User: What chemical problem does this site on pyrimidine dimer DNA glycosylase pose for an antibody Fv?

Target: MRMWMVNPRVMCRQHLLGEHVEIHMLIGAIGRGKSVRGYLEKGLLEVHSLYSRHEELVEEMKRRGYCHRSDVEEKWRTVEKLGAIDRKKSLEELAKRCPRCKRRISENRN

Starting design: VH: EVQLQQSGAELVKPGASVKLSCTASGFRYYLSALHWVKQRPEQGLEWIGRINIETGEAKYDPKFQGKATITADTSSNTAYLQLSSLTSEDTAVYYCARLSLDYYWGQGTTLTVSS VL: DIVLTQSQKFMSTSVGDRVSVTCKASQNINTALAWYQQKPGQSPKALIYSASKRLSGVPDRFTGSGSGTDFTLTISNVQSEDLAEYFCQQLKSTLLTFGGGTKLEIK

Modelled complex:
């Protein structure tokens, strides 16, 4: 599980929908009192960004015509800052793992 | 149900140190961020700092650096506030709290610094 | 530091009245503001988050409004149990700050 925090337009369908699901899984884990220490230490989670990132993903999903049926509660909109994600490293890792995302990154440069 | 239980009242002399505790109950796995807040008589609320209980990472208001040390014991779900070189200005009620999401507050610990 | 100013330190009202508590931020904090109630001898209790959203179990008579720098907590149909001090708090900065408080007295 992780947050990518890259421009949603460069994500392939699988990674776009995958991060959307993983946002809900991270929110669920925190709400059930499960440890997210590993994600915080590895730079894979930014708790204060969960709400805004979810909204970014949903907006792109809507632009592509994908169905969306799950929301994030408003209380996640304003939370104390916890965790950090290096967006440059995240983009590099996405391009390394996924040929389709790599191609989309190249094409999105114009 | 999460509860934040704080340690009992303290009466200490100037120049001493004290360590206050805050234990989460009804919460099996973790309490991610816990804040410490100072309230002096007839004064407002002052944020001291916070700790991530899981990682031990603490952050402070610069006004409390050197005065306050925030630590945690993950195995007991307990956070600690240590205050050093106590003066009459440290006489206050100290709260532990969650300041987002669920907004739980401890009952407060009264610290009195008196000669 | 983001300074939160509650210009009224004391307010007096009567049961059934409508009262408004104000909070001004020294800079734009969007909607990253919470309101707390502290009854005598008790810990603070959150009423409002994100400037206008009530926490679960908070009566409808408590409403929050505003964005940017000017925020208001409105208590409609004031009840005797609303005797308390009210604080605002911002979450925009990593250095959290509170307003100075407003004590509400019920005649």
């Amino acid at each position: 599980m992780r947050m990518w925090m890259v421009n949603p337009r460069v994500m392939c369908r699988q990674h776009l929908l995958g991060e959307h699901v993983e946002i809900h899984m991270l929110i669920g884990a925190i709400g059930r009192g499960k440890s997210v220490r590993g994600y915080l230490e590895k730079g894979l989670l930014e708790v204060h960004s969960l709400y805004s990132r979810h909204e970014e993903l949903v907006e792109e999903m809507k632009r592509r015509g994908y169905c969306h049926r799950s929301d994030v509660e408003e209380k996640w909109r304003t939370v104390e800052k916890l965790g950090a994600i290096d967006r440059k490293k995240s983009l590099e890792e996405l391009a390394k793992r996924c040929p389709r995302c790599k191609r989309r990154i190249s094409e999105n440069r114009n | 149900e999460v509860q934040l239980q704080q340690s009992g009242a303290e009466l200490v002399k100037p120049g001493a140190s004290v360590k206050l505790s805050c234990t989460a109950s009804g919460f099996r796995y973790y309490l991610s961020a816990l804040h410490w807040v100072k309230q002096r008589p007839e004064q407002g609320l002052e944020w001291i700092g916070r700790i991530n209980i899981e990682t031990g990472e603490a952050k402070y208001d610069p006004k409390f650096q050197g005065k306050a040390t925030i630590t945690a014991d993950t195995s007991s779900n307990t956070a600690y506030l240590q205050l050093s070189s106590l003066t009459s200005e440290d006489t206050a009620v100290y709260y532990c709290a969650r300041l987002s999401l669920d907004y739980y507050w401890g009952q407060g610990t009264t610290l009195t610094v008196s000669s | 530091d983001i300074v939160l100013t509650q210009s009224q330190k004391f307010m007096s009202t009567s049961v059934g009245d409508r009262v408004s508590v104000t909070c001004k931020a020294s800079q734009n904090i969007n909607t990253a503001l919470a309101w707390y109630q502290q009854k005598p001898g008790q810990s603070p209790k959150a009423l409002i988050y994100s400037a206008s959203k009530r926490l679960s179990g908070v009566p409808d008579r408590f409403t929050g409004s505003g964005s940017g720098t000017d925020f208001t907590l409105t208590i409609s149909n004031v009840q005797s149990e609303d005797l308390a001090e009210y604080f605002c708090q911002q979450l925009k900065s990593t250095l959290l700050t509170f307003g100075g408080g407003t004590k509400l007295e019920i005649k």

Expert: Its helices and loops mix hydrophobic side chains with charges of both signs, so a binder must cover greasy surface without stranding polar groups away from water. All structures and outcomes here are computed predictions, not laboratory measurements. Numbering is sequential along each chain; binder residues are marked VH or VL, and all others are the target's.

User: What does N to E at VH position 52 do?

Expert: VH N52, in CDR-H2, only grazes the target's L82. The substitution is predicted to boost binding, and the variant becomes the current lead. The glutamate also just grazes L82, but VH R28 gains a backbone hydrogen bond with G33 and VH Y29 settles against I30 and G31, while VH S100 loses a hydrogen bond to E80. The benefit may therefore be indirect, through the seating of CDR-H1.

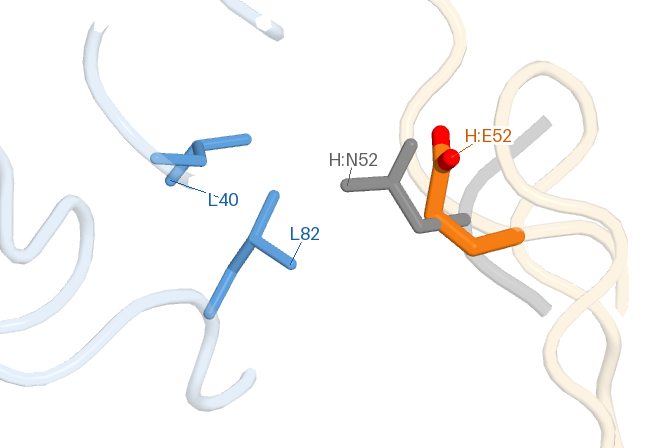
VH N to E at position 52, with the old side chain gray, the new one orange, and target L40 and L82 blue. Only one of the repeated predictions is pictured each time, with dashes for its possible hydrogen bonds; the text goes by what most predictions agree on, which may be fewer bonds.

User: And R to K at VH position 28?

Expert: VH R28, in CDR-H1, bonds backbone to backbone with G33. Predicted binding is about unchanged, so arginine stays. Lysine keeps both that bond and the positive charge, which probably explains the tie.

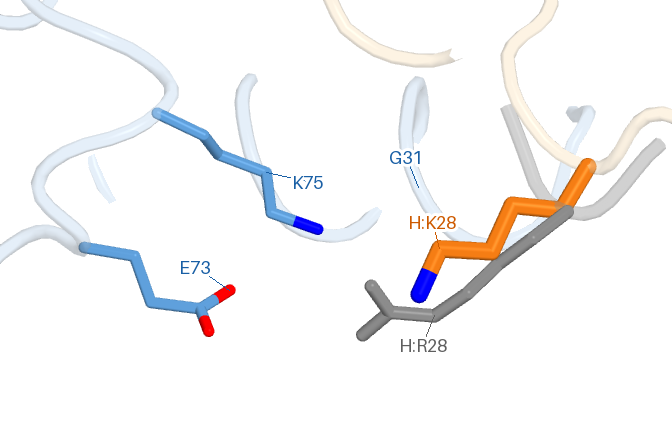
VH R to K at position 28, with target G31, E73 and K75.

User: What about S to K at VH position 100?

Expert: VH S100, in CDR-H3, rests against V79 and E80 and hydrogen-bonds to the E80 backbone. Lysine underperforms badly in silico and is dropped. The variant cannot be placed reliably on the target, perhaps because a long, charged side chain does not fit serine's niche.

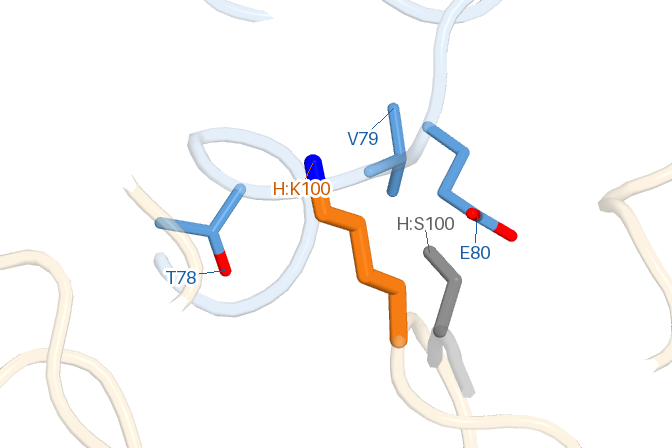
VH S to K at position 100, with target T78, V79 and E80.

User: How does S to A at VH position 100 fare?

Expert: This removes the hydroxyl from the serine lying against V79 and E80. It is predicted to diminish binding greatly, so serine remains. No dependable binding geometry emerges. Since alanine adds no bulk, the hydroxyl's hydrogen bond probably matters.

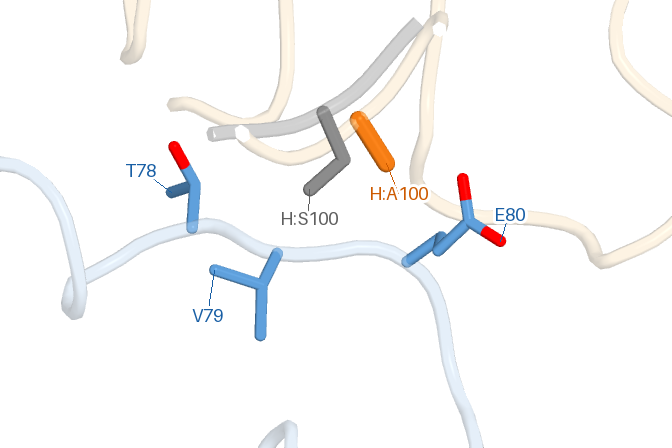
VH S to A at position 100, overlaid on the earlier design's pose, with target T78, V79 and E80.

User: What happens with Y to K at VH position 30?

Expert: VH Y30 shares a backbone hydrogen bond with I30 and lies across I30, G33, K34, S35 and V36. The variant roughly matches the current lead in silico and is not adopted. Lysine touches only G33. VH R28 trades its G33 bond for one to the G31 backbone, and VH Y29 leans on K75 instead of bonding to it. These rearrangements may offset the lost contacts.

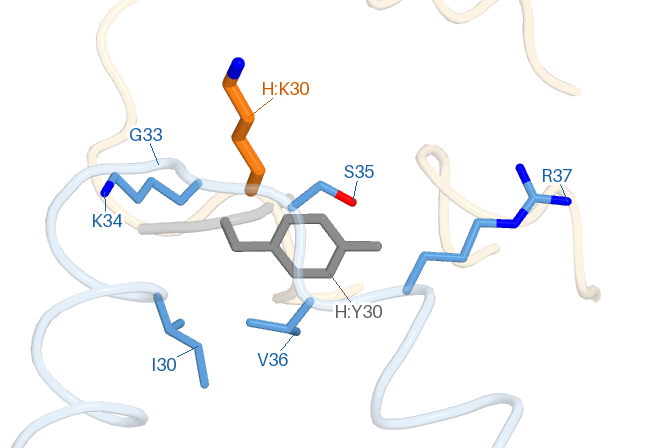
VH Y to K at position 30, with target I30 and G33 through R37.

User: And S to G at VH position 100?

Expert: This step deletes the side chain that meets V79 and the E80 backbone. Glycine severely underperforms in silico and is discarded. With no trustworthy placement, contacts cannot be read, but the missing hydroxyl is again a likely cause, possibly along with a floppier loop.

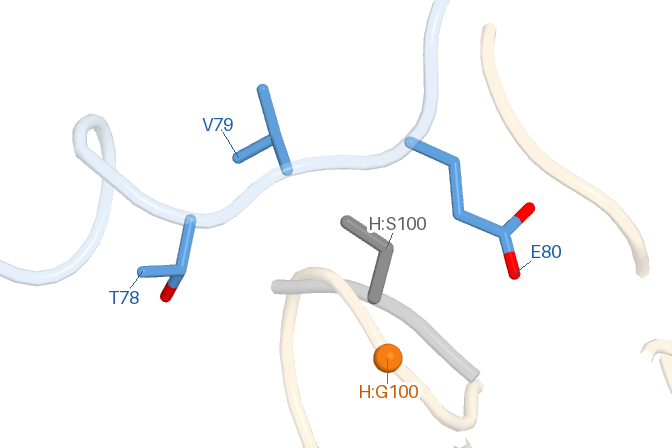
VH S to G at position 100, with target T78, V79 and E80.

User: What does R to D at VH position 28 do?

Expert: VH R28 holds G33 through its backbone. Aspartate is predicted to diminish binding sharply and is rejected. The modelled complex is too uncertain to interpret. Because lysine is tolerated, the charge reversal or the shorter side chain may be responsible.

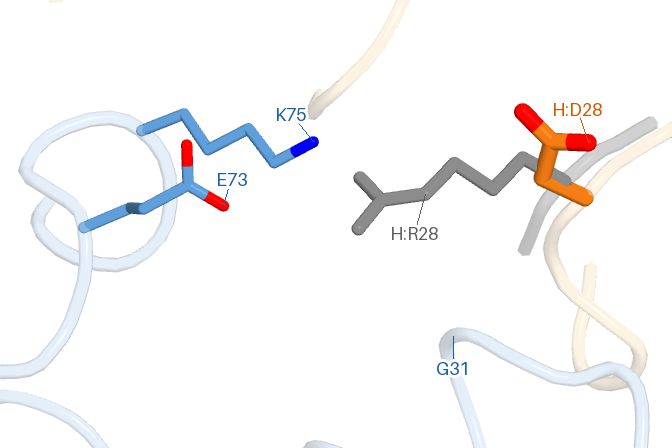
VH R to D at position 28, with target G31, E73 and K75.

User: How about A to V at VH position 33?

Expert: VH A33, in CDR-H1, scarcely reaches E80. Valine outperforms it in silico and joins the current lead. It presses against E80 and L82, suggesting that its extra methyl groups fill a gap.

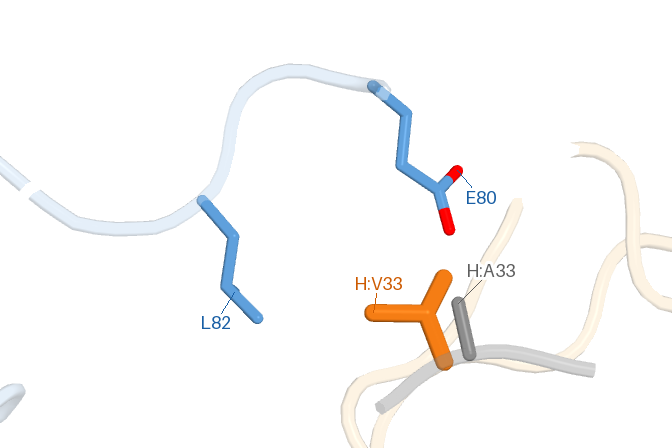
VH A to V at position 33, with target E80 and L82.

User: And A to L at VL position 32?

Expert: VL A32, in CDR-L1, sits against T78. This substitution is predicted to diminish binding, so alanine stays. Leucine still meets T78, and VL Y49 gains contact with E74, but VH S100 loses its bond to the E80 backbone. Extra bulk at an existing contact may shift the interface.

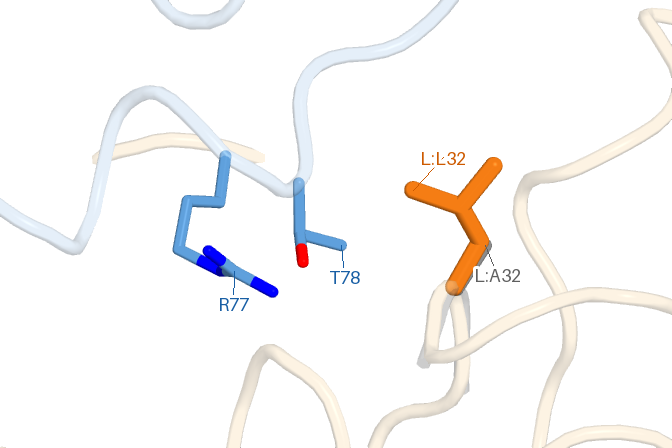
VL A to L at position 32, with target R77 and T78.

User: What comes of Y to F at VH position 103?

Expert: VH Y103, in CDR-H3, lightly brushes T78. Phenylalanine underperforms in silico and is not kept. It has no stable target contact, and packing is lost between VH S100 and E80 and between VL L91 and V79. The tyrosine hydroxyl may help position these neighbors.

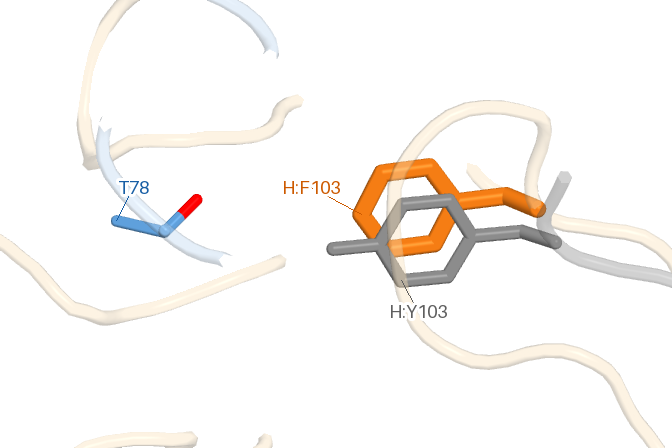
VH Y to F at position 103, with target T78.

User: What about S to L at VH position 32?

Expert: VH S32, in CDR-H1, has no consistent contact with the target. Leucine is predicted to boost binding and is carried forward. It reaches L82, and burying that hydrophobic surface is the likely gain. Elsewhere, VH H35 now meets E80, VH T55 meets R37 and VL Y49 meets E74, while VH S100 gives up its packing against E80 and its bond to that backbone.

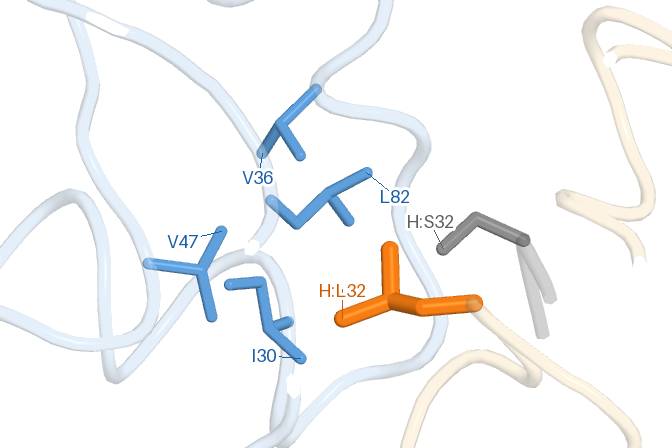
VH S to L at position 32, with target I30, V36, V47 and L82.

User: How does L to W at VH position 101 fare?

Expert: VH L101, in CDR-H3, nestles among K75, W76 and V79. Tryptophan underperforms by a wide margin in silico, so leucine remains. It touches the same residues, so the contacts do not explain the loss, although the large ring may fit poorly.

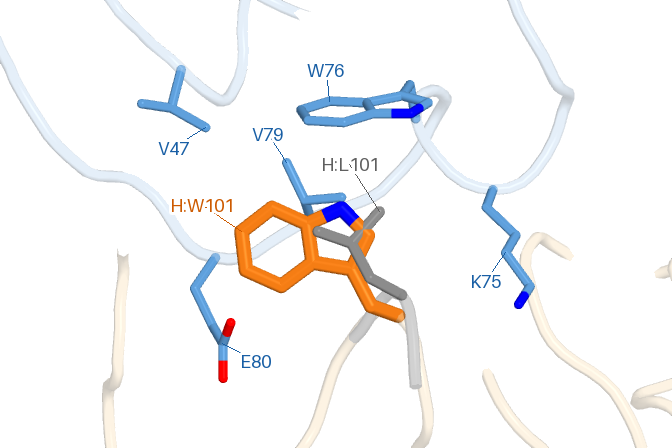
VH L to W at position 101, with target V47, K75, W76, V79 and E80.

User: And L to N at VH position 99?

Expert: VH L99 only skims E80. Asparagine is predicted to diminish binding steeply and is set aside. No reliable bound arrangement is found. The leucine may support the shape of CDR-H3 in a way a polar amide cannot.

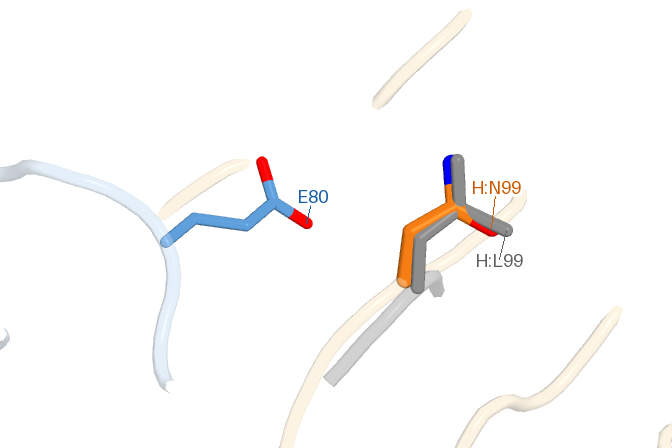
VH L to N at position 99, with target E80.

User: What does S to Y at VH position 100 do?

Expert: In the current lead, VH S100 hydrogen-bonds to E80. Tyrosine underperforms in silico, and serine is retained. The ring lies against T78, V79 and E80, VH R50 gains a salt bridge with E80, and VL T94 touches K81. However, VH H35 loses contact with E80, VH E52 with L82, and VH R50 with the K81 backbone. The ring seems to make its contacts at its neighbors' expense.

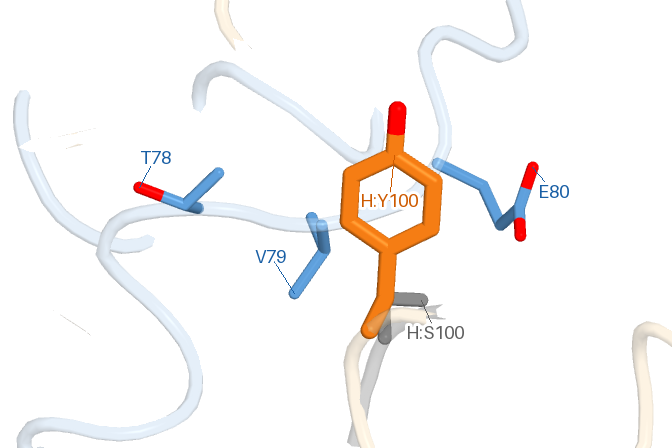
VH S to Y at position 100, with target T78, V79 and E80.

User: What happens with Y to K at VH position 30 in the current lead?

Expert: VH Y30 now touches I30, G33, K34 and S35, with a backbone bond to I30. Here lysine outperforms tyrosine in silico and is kept. It preserves all those contacts, while VH E54 gains contact with S35 and bonds to the V36 and R37 backbones, and VH T55 leaves R37. Since the same substitution was neutral earlier, VH L32, VH V33 or both may seat the loop so that lysine helps.

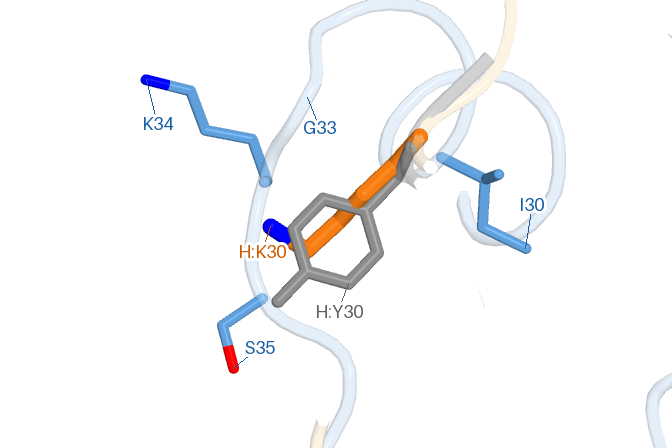
VH Y to K at position 30, with target I30, G33, K34 and S35.

User: Which design is best overall?

Expert: It carries four VH substitutions: Y to K at position 30, S to L at 32, A to V at 33 and N to E at 52. Together they are predicted to boost binding greatly over the start.

Final design: VH: EVQLQQSGAELVKPGASVKLSCTASGFRYKLLVLHWVKQRPEQGLEWIGRIEIETGEAKYDPKFQGKATITADTSSNTAYLQLSSLTSEDTAVYYCARLSLDYYWGQGTTLTVSS VL: DIVLTQSQKFMSTSVGDRVSVTCKASQNINTALAWYQQKPGQSPKALIYSASKRLSGVPDRFTGSGSGTDFTLTISNVQSEDLAEYFCQQLKSTLLTFGGGTKLEIK

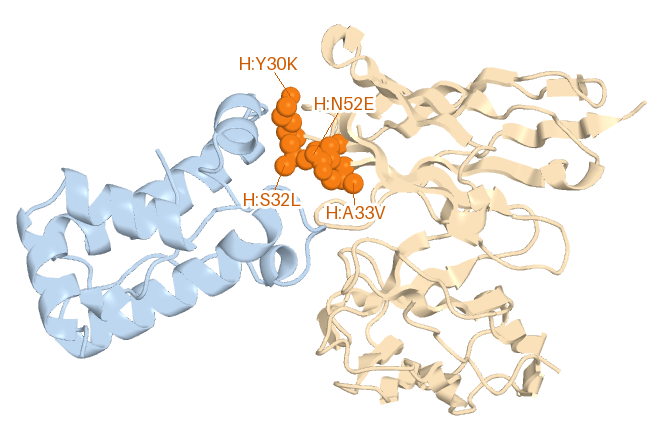
The final complex, with the target pale blue, the binder pale orange and side chains that differ from the start as orange spheres.

User: What does this target want from a binder?

Expert: The predictions favor moderately sized aliphatic side chains at the center: VH L32 against I30, V47 and L82, VH V33 against E80, and VH L101 against K75, W76 and V79. The ring of VH Y29 adds cover over I30, G31, K75 and W76.

Around these, they favor matched polar partners. VH S100 and VH H35 hydrogen-bond to E80, VH E54 to the stretch from S35 to R37, and VL S50 to T78. Salt bridges join VH R28 to E73 and VH D102 to K75. Glutamate is preferred to asparagine at VH 52, and lysine helps at VH 30 in the loop carrying VH L32 and VH V33.

They disfavor replacing the small hydroxyl side chain at VH 100, putting aspartate at VH 28, or adding bulk at VH 101 or VL 32. They also favor keeping VH L99 and VH Y103, even though these hardly touch the target.